The target is a type II toxin-antitoxin system toxin of the RelE/ParE family, from an unclassified Rhodohalobacter, and the binder is an 83-residue helical minibinder.

Target sequence: MKQVYWSQKATSDYWKNIDYLLEYWDLKVAHAFIDKTNHTIDLIQKSPEAFPETDYKNIRRAIIVPQITLFYRLNFNDDSIDLLRFWSNFQNPDSISF

Starting design: DDPEDAAFLISIAEQREPEDPAAAARYMLRFLRYYPAGKATEEVAERFRRLLSRGAGSEAVRRRAERLYRESGDERYLRLIRQ

Modelled complex:
Amino acid sequence: MKQVYWSQKATSDYWKNIDYLLEYWDLKVAHAFIDKTNHTIDLIQKSPEAFPETDYKNIRRAIIVPQITLFYRLNFNDDSIDLLRFWSNFQNPDSISF
Amino acid sequence: DDPEDAAFLISIAEQREPEDPAAAARYMLRFLRYYPAGKATEEVAERFRRLLSRGAGSEAVRRRAERLYRESGDERYLRLIRQ
């Protein structure tokens, strides 16, 4: 099974999204985001190439909930996965950085 | 109203507490808003007050509880932030 590492930006995004969902949506939506994140990470560990590539080298994206997309990098050198961003639809897609 | 949702809030508060005690306190305050009475509620209220007494980031959480009091008239929020 591939090792998964959380970048500082991904960790910050994750909790920022949870806070946003709790504030402006509801508890059930926040709970579902956490459950679907865990499920999606399990899928990525089993099948790292299951989700579509982006225009950025070695970076793929997986929709967690309609509002939030997980960006991850597959590292072939050490056979690991970096979680890079939990990007929300409310952010300008041109401003994303890794 | 959903027991899984109540346990969820406690779970994320516990997970977050080491890294961001103020965020953990905010999740506990949200629990207390949704579940105003019960055995678990008393335990969460006590943990919330202990986190506030530690001081880190507690002023923002106190202001949030005061705002909830102003919006609802519910004096429970005032009692939560008294020492």
């Amino acid at each position: 099974m591939k090792q998964v590492y959380w970048s500082q930006k991904a960790t910050s995004d994750y909790w920022k999204n949870i806070d946003y969902l709790l504030e402006y949506w509801d508890l059930k939506v926040a709970h579902a985001f956490i459950d679907k994140t865990n499920h999606t990470i399990d899928l990525i560990q089993k099948s790292p190439e299951a989700f579509p590539e982006t225009d950025y080298k070695n970076i793929r994206r997986a929709i967690i909930v309609p509002q939030i997309t997980l960006f991850y990098r597959l590292n072939f050198n050490d056979d690991s996965i970096d979680l890079l961003r939990f990007w929300s639809n409310f952010q300008n897609p041109d401003s994303i950085s890794f | 109203d959903d027991p899984e949702d109540a346990a969820f809030l406690i779970s994320i508060a516990e997970q977050r507490e080491p890294e961001d005690p103020a965020a953990a306190a905010r999740y506990m305050l949200r629990f207390l808003r949704y579940y105003p009475a019960g055995k678990a509620t008393e335990e969460v209220a006590e943990r919330f007050r202990r986190l506030l007494s530690r001081g880190a980031g507690s002023e923002a959480v106190r202001r949030r509880a005061e705002r909830l009091y102003r919006e609802s008239g519910d004096e429970r929020y005032l009692r939560l932030i008294r020492q």

The binder lays its first two helices across a helical face of the target. From helix 1, Phe8 and Leu9 meet a patch around target Leu27, while Ile12, Gln15 and Arg16 gather around target Trp15. From helix 2, Tyr27, Arg30 and Tyr34 cover target Trp15, Leu22 and Leu27. Salt bridges tie the binder to target Asp19, Glu23 and Lys28. Every structure and outcome here is a computational prediction, untested by experiment.

## Mutant 1: Arg26Lys and Arg30Tyr

Binder Arg26 pairs with target Asp19; Arg30 pairs with target Glu23 and both packs and hydrogen-bonds against target Leu22. Relative to the start, the substitutions seem to favor complex formation in the model, and this becomes the current lead. Lys26 keeps the salt bridge, while Tyr30 lies on Leu22 and hydrogen-bonds to Glu23. A ring with a polar tip plausibly suits these greasy and acidic neighbors, though either substitution could contribute.

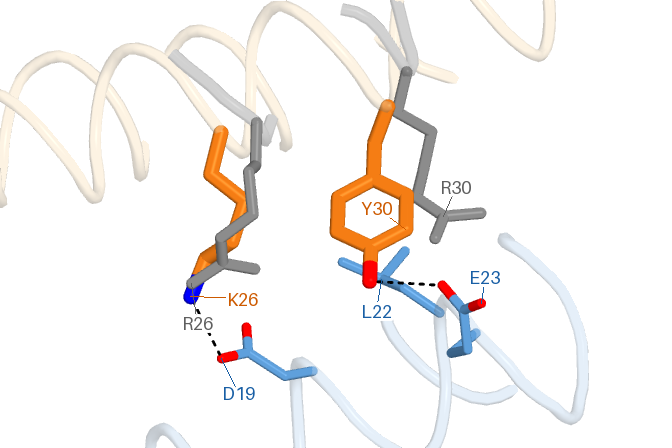
Arg30Tyr and Arg26Lys beside target Asp19, Leu22 and Glu23, with old side chains gray, new ones orange and target residues blue. The close-ups each come from a single predicted structure, whose polar contacts are dashed; a bond that most other predictions lack is treated as absent in the text.

## Mutant 2: Phe8Ile and Arg64Asn

Phe8 rests on target Leu27, His31 and Ile34, and Arg64, in helix 4, pairs with target Glu23. The predicted grip neither tightens nor loosens appreciably, so the lead stands. Ile8 loses Leu27 and Asn64 loses the salt bridge, but binder Asp5 picks up target Leu27 and His31, perhaps compensating.

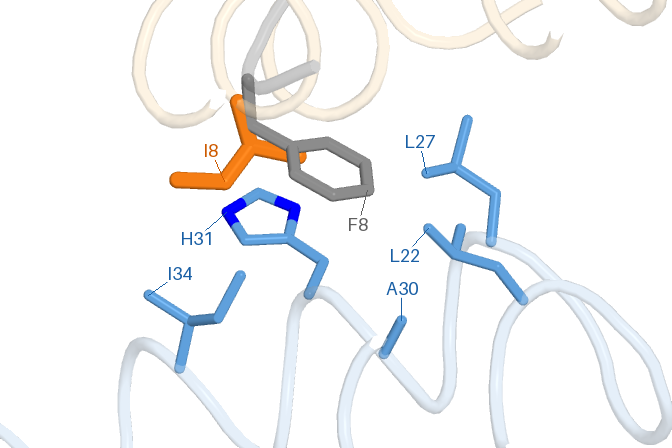
Phe8Ile near target Leu27, His31 and Ile34.

## Mutant 3: Tyr34Ala and Arg64His

Tyr34 packs against target Leu27 and hydrogen-bonds to the backbone of target Leu22; Arg64 bridges to target Glu23. The changes scarcely alter computed affinity, and neither is kept. Both replacements only graze their partners, suggesting that these contacts are dispensable.

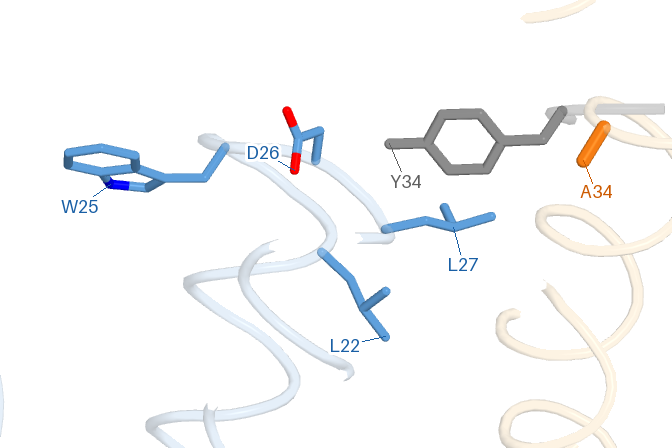
Tyr34Ala near target Leu22 and Leu27.

## Mutant 4: Leu9Lys and Tyr34Phe

Leu9 and Tyr34 both touch target Leu22 and Leu27. Following these substitutions, the binder is expected to bind far less tightly, and no reliable pose emerges. Since position 34 tolerates even alanine, the likelier cause is lysine's charge against two leucines.

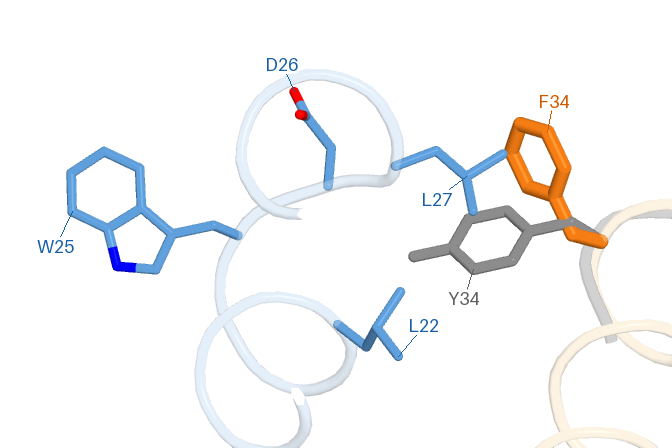
Tyr34Phe laid onto the earlier pose, near target Leu22 and Leu27.

## Mutant 5: Arg33Pro and Tyr34Glu

In helix 2, Arg33 just brushes target Glu23, and Tyr34 covers target Leu27. Relative to the current lead, the pair seems to strongly disfavor the modelled complex. Neither new residue holds a lasting contact, and binder Tyr30 loses its hydrogen bond. Proline may distort the helix, and glutamate may be unwelcome near a leucine and the target's acids.

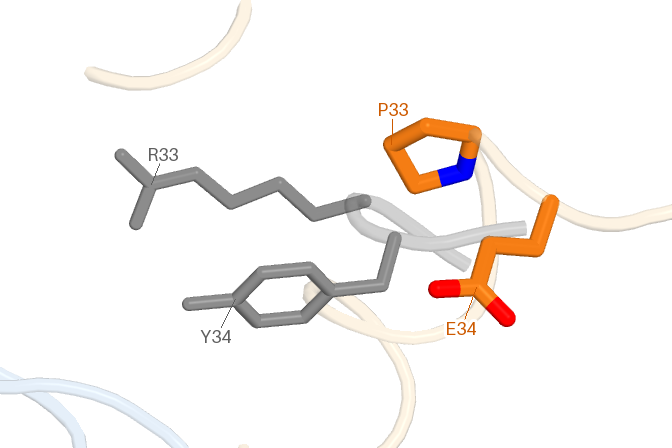
Tyr34Glu and Arg33Pro, with the old binder laid onto the new pose.

## Mutant 6: Ile12Met and Tyr35His

Ile12 sits against target Trp15, while Tyr35, in a loop, skims target Leu27. The predicted grip loosens sharply. Met12 actually reaches further, adding target Ile18 and Ile34, and His35 stays marginal, so the contacts do not explain the loss.

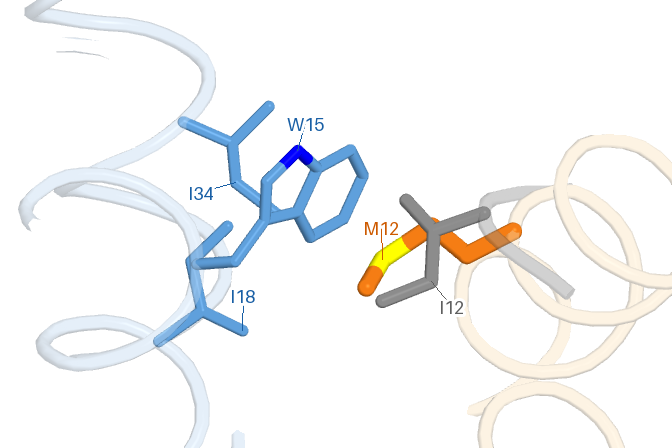
Ile12Met among target Trp15, Ile18 and Ile34.

## Mutant 7: Ala6Trp and Gln15Met

In helix 1, Ala6 hardly reaches target Leu27, and Gln15 leans on target Trp15. These changes decrease computed affinity. Met15 keeps its contact and Trp6 gains nothing. The cause is unclear, although both add hydrophobic surface without finding a new partner.

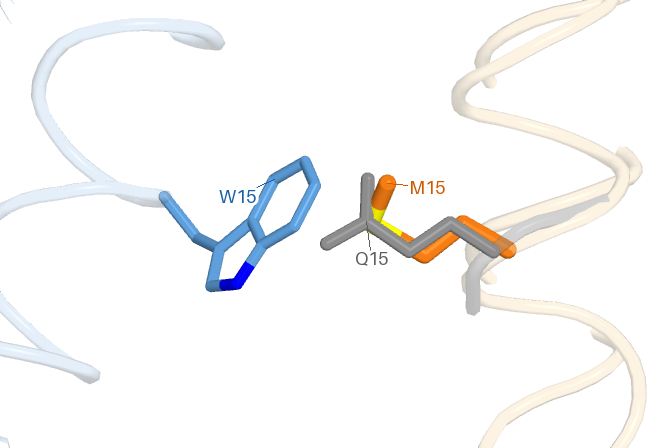
Gln15Met beside target Trp15.

## Mutant 8: Met28Leu and Pro36Arg

Neither Met28, in helix 2, nor Pro36, in the following loop, consistently touches the target. With both replaced, the binder is expected to bind more tightly, and it becomes the current lead. The new residues also stay clear, but binder Ile12 now reaches target Ile34. The benefit is probably indirect, perhaps through how the helices settle.

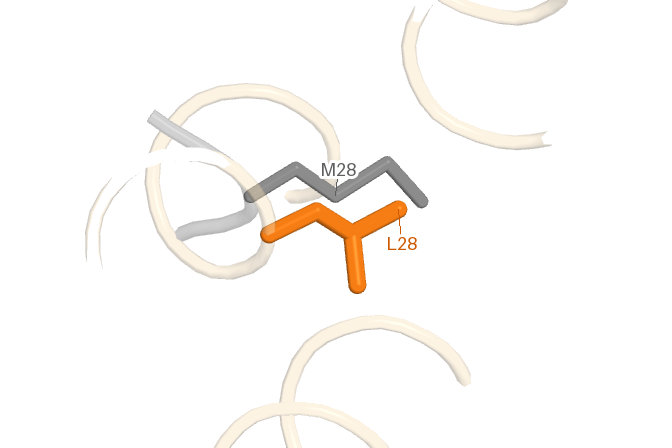
Met28Leu, with no target residue close enough to draw.

## Mutant 9: Tyr27Asp and Arg64Met

Binder Tyr27 spans target Trp15, Asp19 and Leu22 and hydrogen-bonds to Asp19; Arg64 pairs with target Glu23. The substitutions seem to disfavor complex formation severely, with no trustworthy pose predicted. Arg64 has been replaced harmlessly before, so suspicion falls on Asp27, which removes a central ring and brings negative charge toward Asp19.

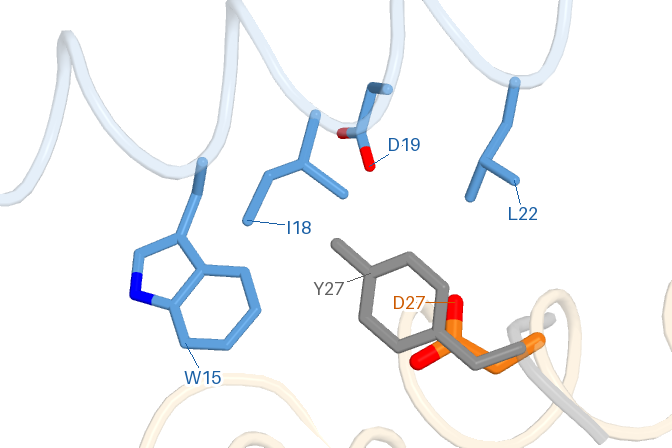
Tyr27Asp laid onto the earlier pose, near target Trp15, Asp19 and Leu22.

## Mutant 10: Phe8Val and Arg64Tyr

Phe8 covers target Leu27, His31 and Ile34, and Arg64 holds target Glu23. This mutant's modelled grip loosens. Val8 retains only His31, Tyr64 gives up the salt bridge, and binder Ile12 slips off Ile34. Valine is probably too small for this patch, though Tyr64 may share the blame.

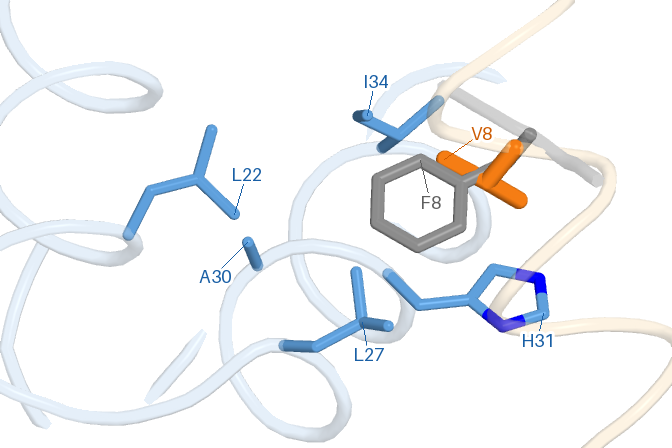
Phe8Val near target Leu27, His31 and Ile34.

## Mutant 11: Ile12Phe and Lys26Arg

Ile12 lies between target Trp15 and Ile34, and Lys26 pairs with target Asp19. The changes greatly decrease predicted affinity. Arg26, the original residue, keeps the salt bridge, while Phe12 adds target Ile18. As with methionine, wider contact accompanies a poorer result, hinting that this site wants a particular shape.

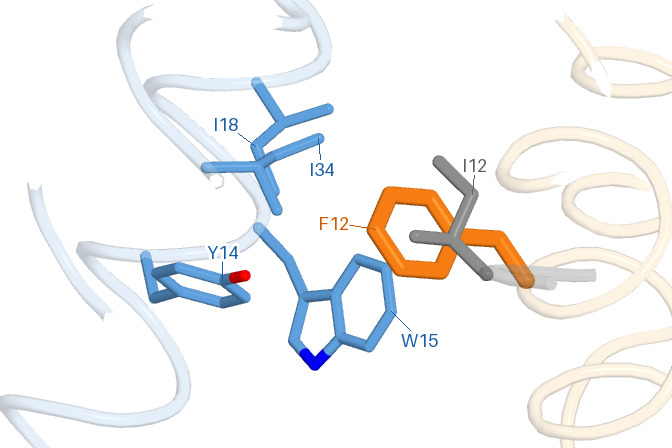
Ile12Phe among target Trp15, Ile18 and Ile34.

## Mutant 12: Phe8Leu and Tyr30Arg

Phe8 lies on the patch around target Leu27, and Tyr30 engages target Leu22 and Glu23. After these substitutions, the binder is expected to bind less tightly. Leu8 misses Leu27, Arg30 holds Leu22 but not Glu23, and binder Leu9 and Ile12 lose some packing. Either missing ring could account for this.

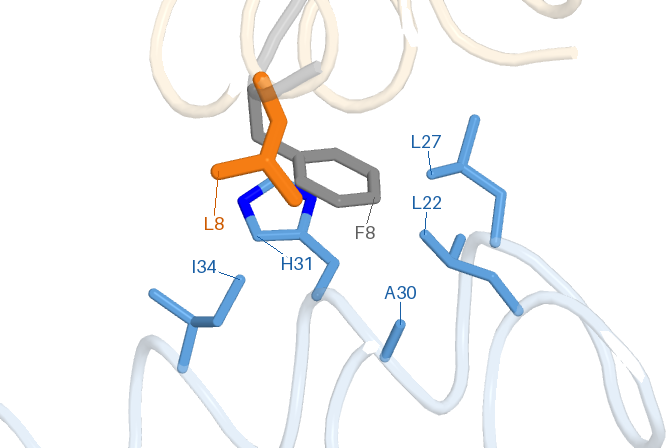
Phe8Leu near target Leu27, His31 and Ile34.

## Mutant 13: Phe8Tyr and Tyr35Val

Phe8 contacts target Leu27, His31 and Ile34, whereas Tyr35 has no regular partner. The pair seems to favor the modelled complex, and this mutant becomes the current lead. Tyr8 preserves the packing and adds a hydrogen bond to the backbone of Leu27. That is the natural explanation, although Val35, still out of contact, could help indirectly.

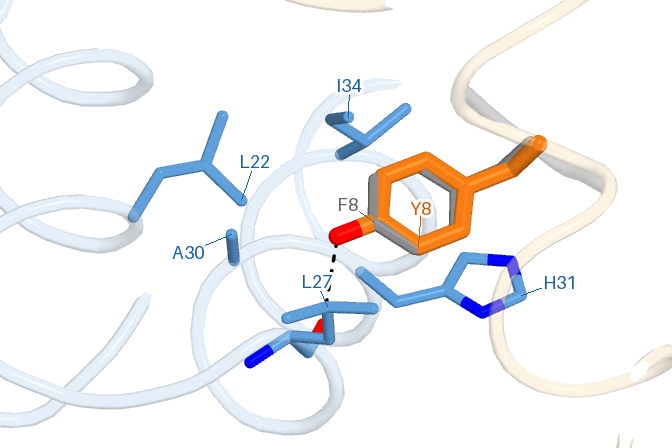
Phe8Tyr near target Leu27, His31 and Ile34.

## Mutant 14: Arg64Lys and Arg67His

In helix 4, Arg64 pairs with target Glu23, while Arg67 makes no persistent contact. The predicted grip is essentially unchanged, and the lead stays. Lys64 preserves the salt bridge and His67 remains free. Binder Arg16 takes over target Asp19 from Lys26, suggesting some flexibility in the charge pairing.

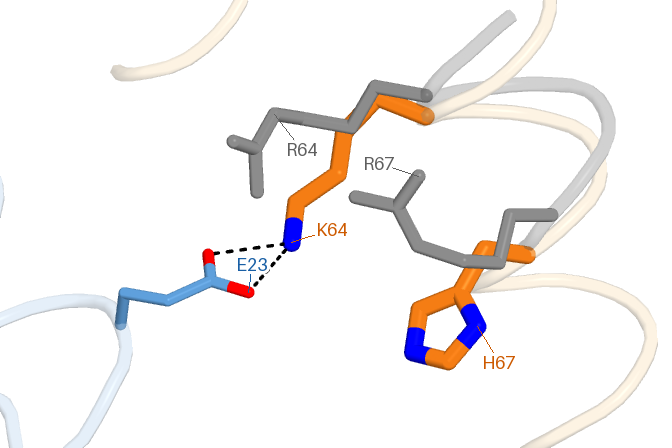
Arg64Lys and Arg67His near target Glu23.

## Mutant 15: Ala6Met and Tyr30Trp

Ala6 lies at the fringe of target Leu27; Tyr30 covers target Leu22 and hydrogen-bonds to target Glu23. The changes cut computed affinity drastically, and the binder cannot be placed with confidence. Tryptophan may be too bulky and lacks the hydroxyl, but enlarging Ala6 has also accompanied a loss before.

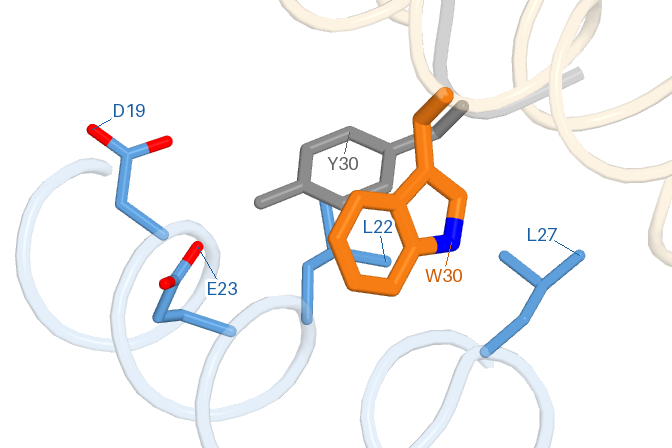
Tyr30Trp near target Leu22 and Glu23.

## Mutant 16: Ile12Val and Arg16Glu

Ile12 and Arg16 both press on target Trp15, and Ile12 also meets target Ile34. This binder is expected to bind far less tightly, without a dependable pose. Valine may underfill the site, while glutamate reverses a charge near target Asp19; the effects cannot be separated.

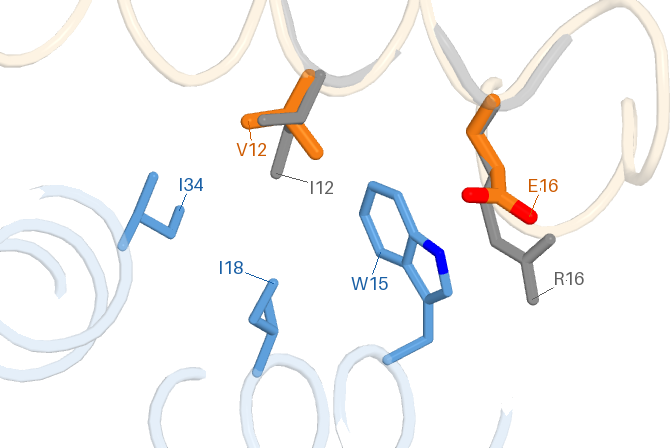
Ile12Val and Arg16Glu laid onto the earlier pose, near target Trp15, Ile18 and Ile34.

## Mutant 17: Tyr8Leu and Tyr30Phe

Tyr8 hydrogen-bonds to the backbone of target Leu27, and Tyr30 to target Glu23. Relative to the current lead, the substitutions seem to disfavor the predicted complex. Phe30 still packs on target Leu22, but Leu8 loses Leu27 and both hydrogen bonds disappear, suggesting that at least one tyrosine offers more than bulk.

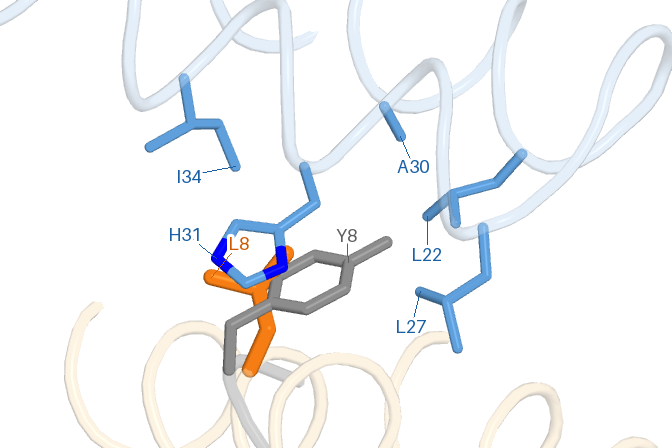
Tyr8Leu near target Leu27, His31 and Ile34.

## Mutant 18: Gln15Val and Tyr30Arg

Gln15 touches target Trp15, and Tyr30 spans target Leu22 and Glu23. The modelled grip loosens greatly. Val15 still meets Trp15, but Arg30 again misses Glu23, and binder Asp5 and Lys26 lose their salt bridges. Valine's poor fit to helices may compound the loss of the ring.

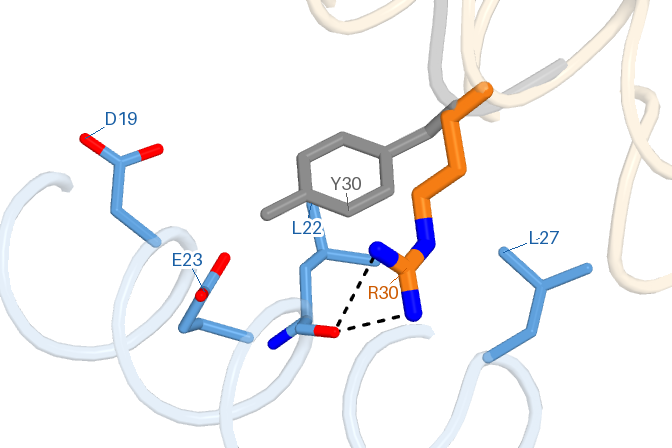
Tyr30Arg near target Leu22 and Glu23.

## Mutant 19: Tyr27Ser and Tyr34Gln

Binder Tyr27 covers target Trp15, Asp19 and Leu22, and Tyr34 rests on target Leu27. The changes greatly decrease predicted affinity, leaving no credible pose. Given the earlier tolerance of Ala34, losing the central ring at position 27 is the more probable cause.

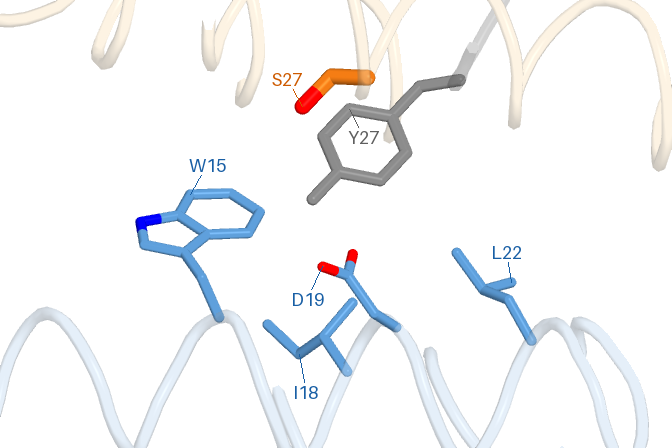
Tyr27Ser laid onto the earlier pose, near target Trp15, Asp19 and Leu22.

## What the target wants

The best design is mutant 13, carrying Phe8Tyr, Arg26Lys, Met28Leu, Arg30Tyr, Tyr35Val and Pro36Arg. It is predicted to bind far better than the start, with a confidently modelled interface.

Final design: DDPEDAAYLISIAEQREPEDPAAAAKYLLYFLRYVRAGKATEEVAERFRRLLSRGAGSEAVRRRAERLYRESGDERYLRLIRQ

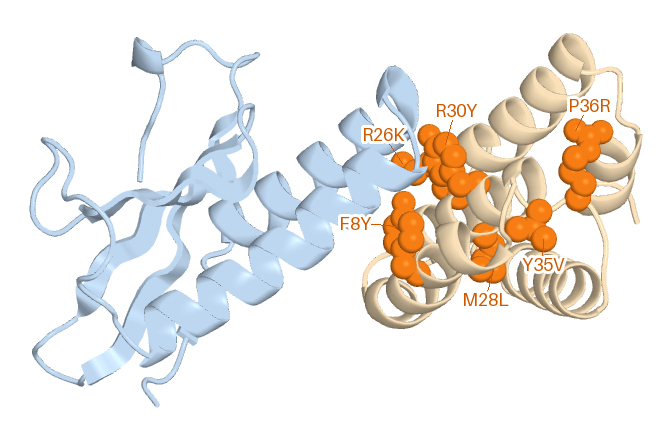
The final complex, with the target pale blue, the binder pale orange and side chains that differ from the start as orange spheres.

Because substitutions came in pairs, individual assignments remain inferences. The predictions favor tyrosines at binder positions 8, 27 and 30, each packing on the target while hydrogen-bonding to the Leu27 backbone, Asp19 and Glu23, respectively. They favor Leu9 against the target's leucines, and Ile12, Gln15 and Arg16 around target Trp15. Positive charge suits the edge by target Asp19 and Glu23, although binder Arg64's salt bridge and Tyr34's ring both appear expendable.

The predictions argue against charge at binder position 9, acids at 16 or 27, proline in helix 2, resizing Ile12, enlarging Ala6 and stripping the ring from position 27 or 30.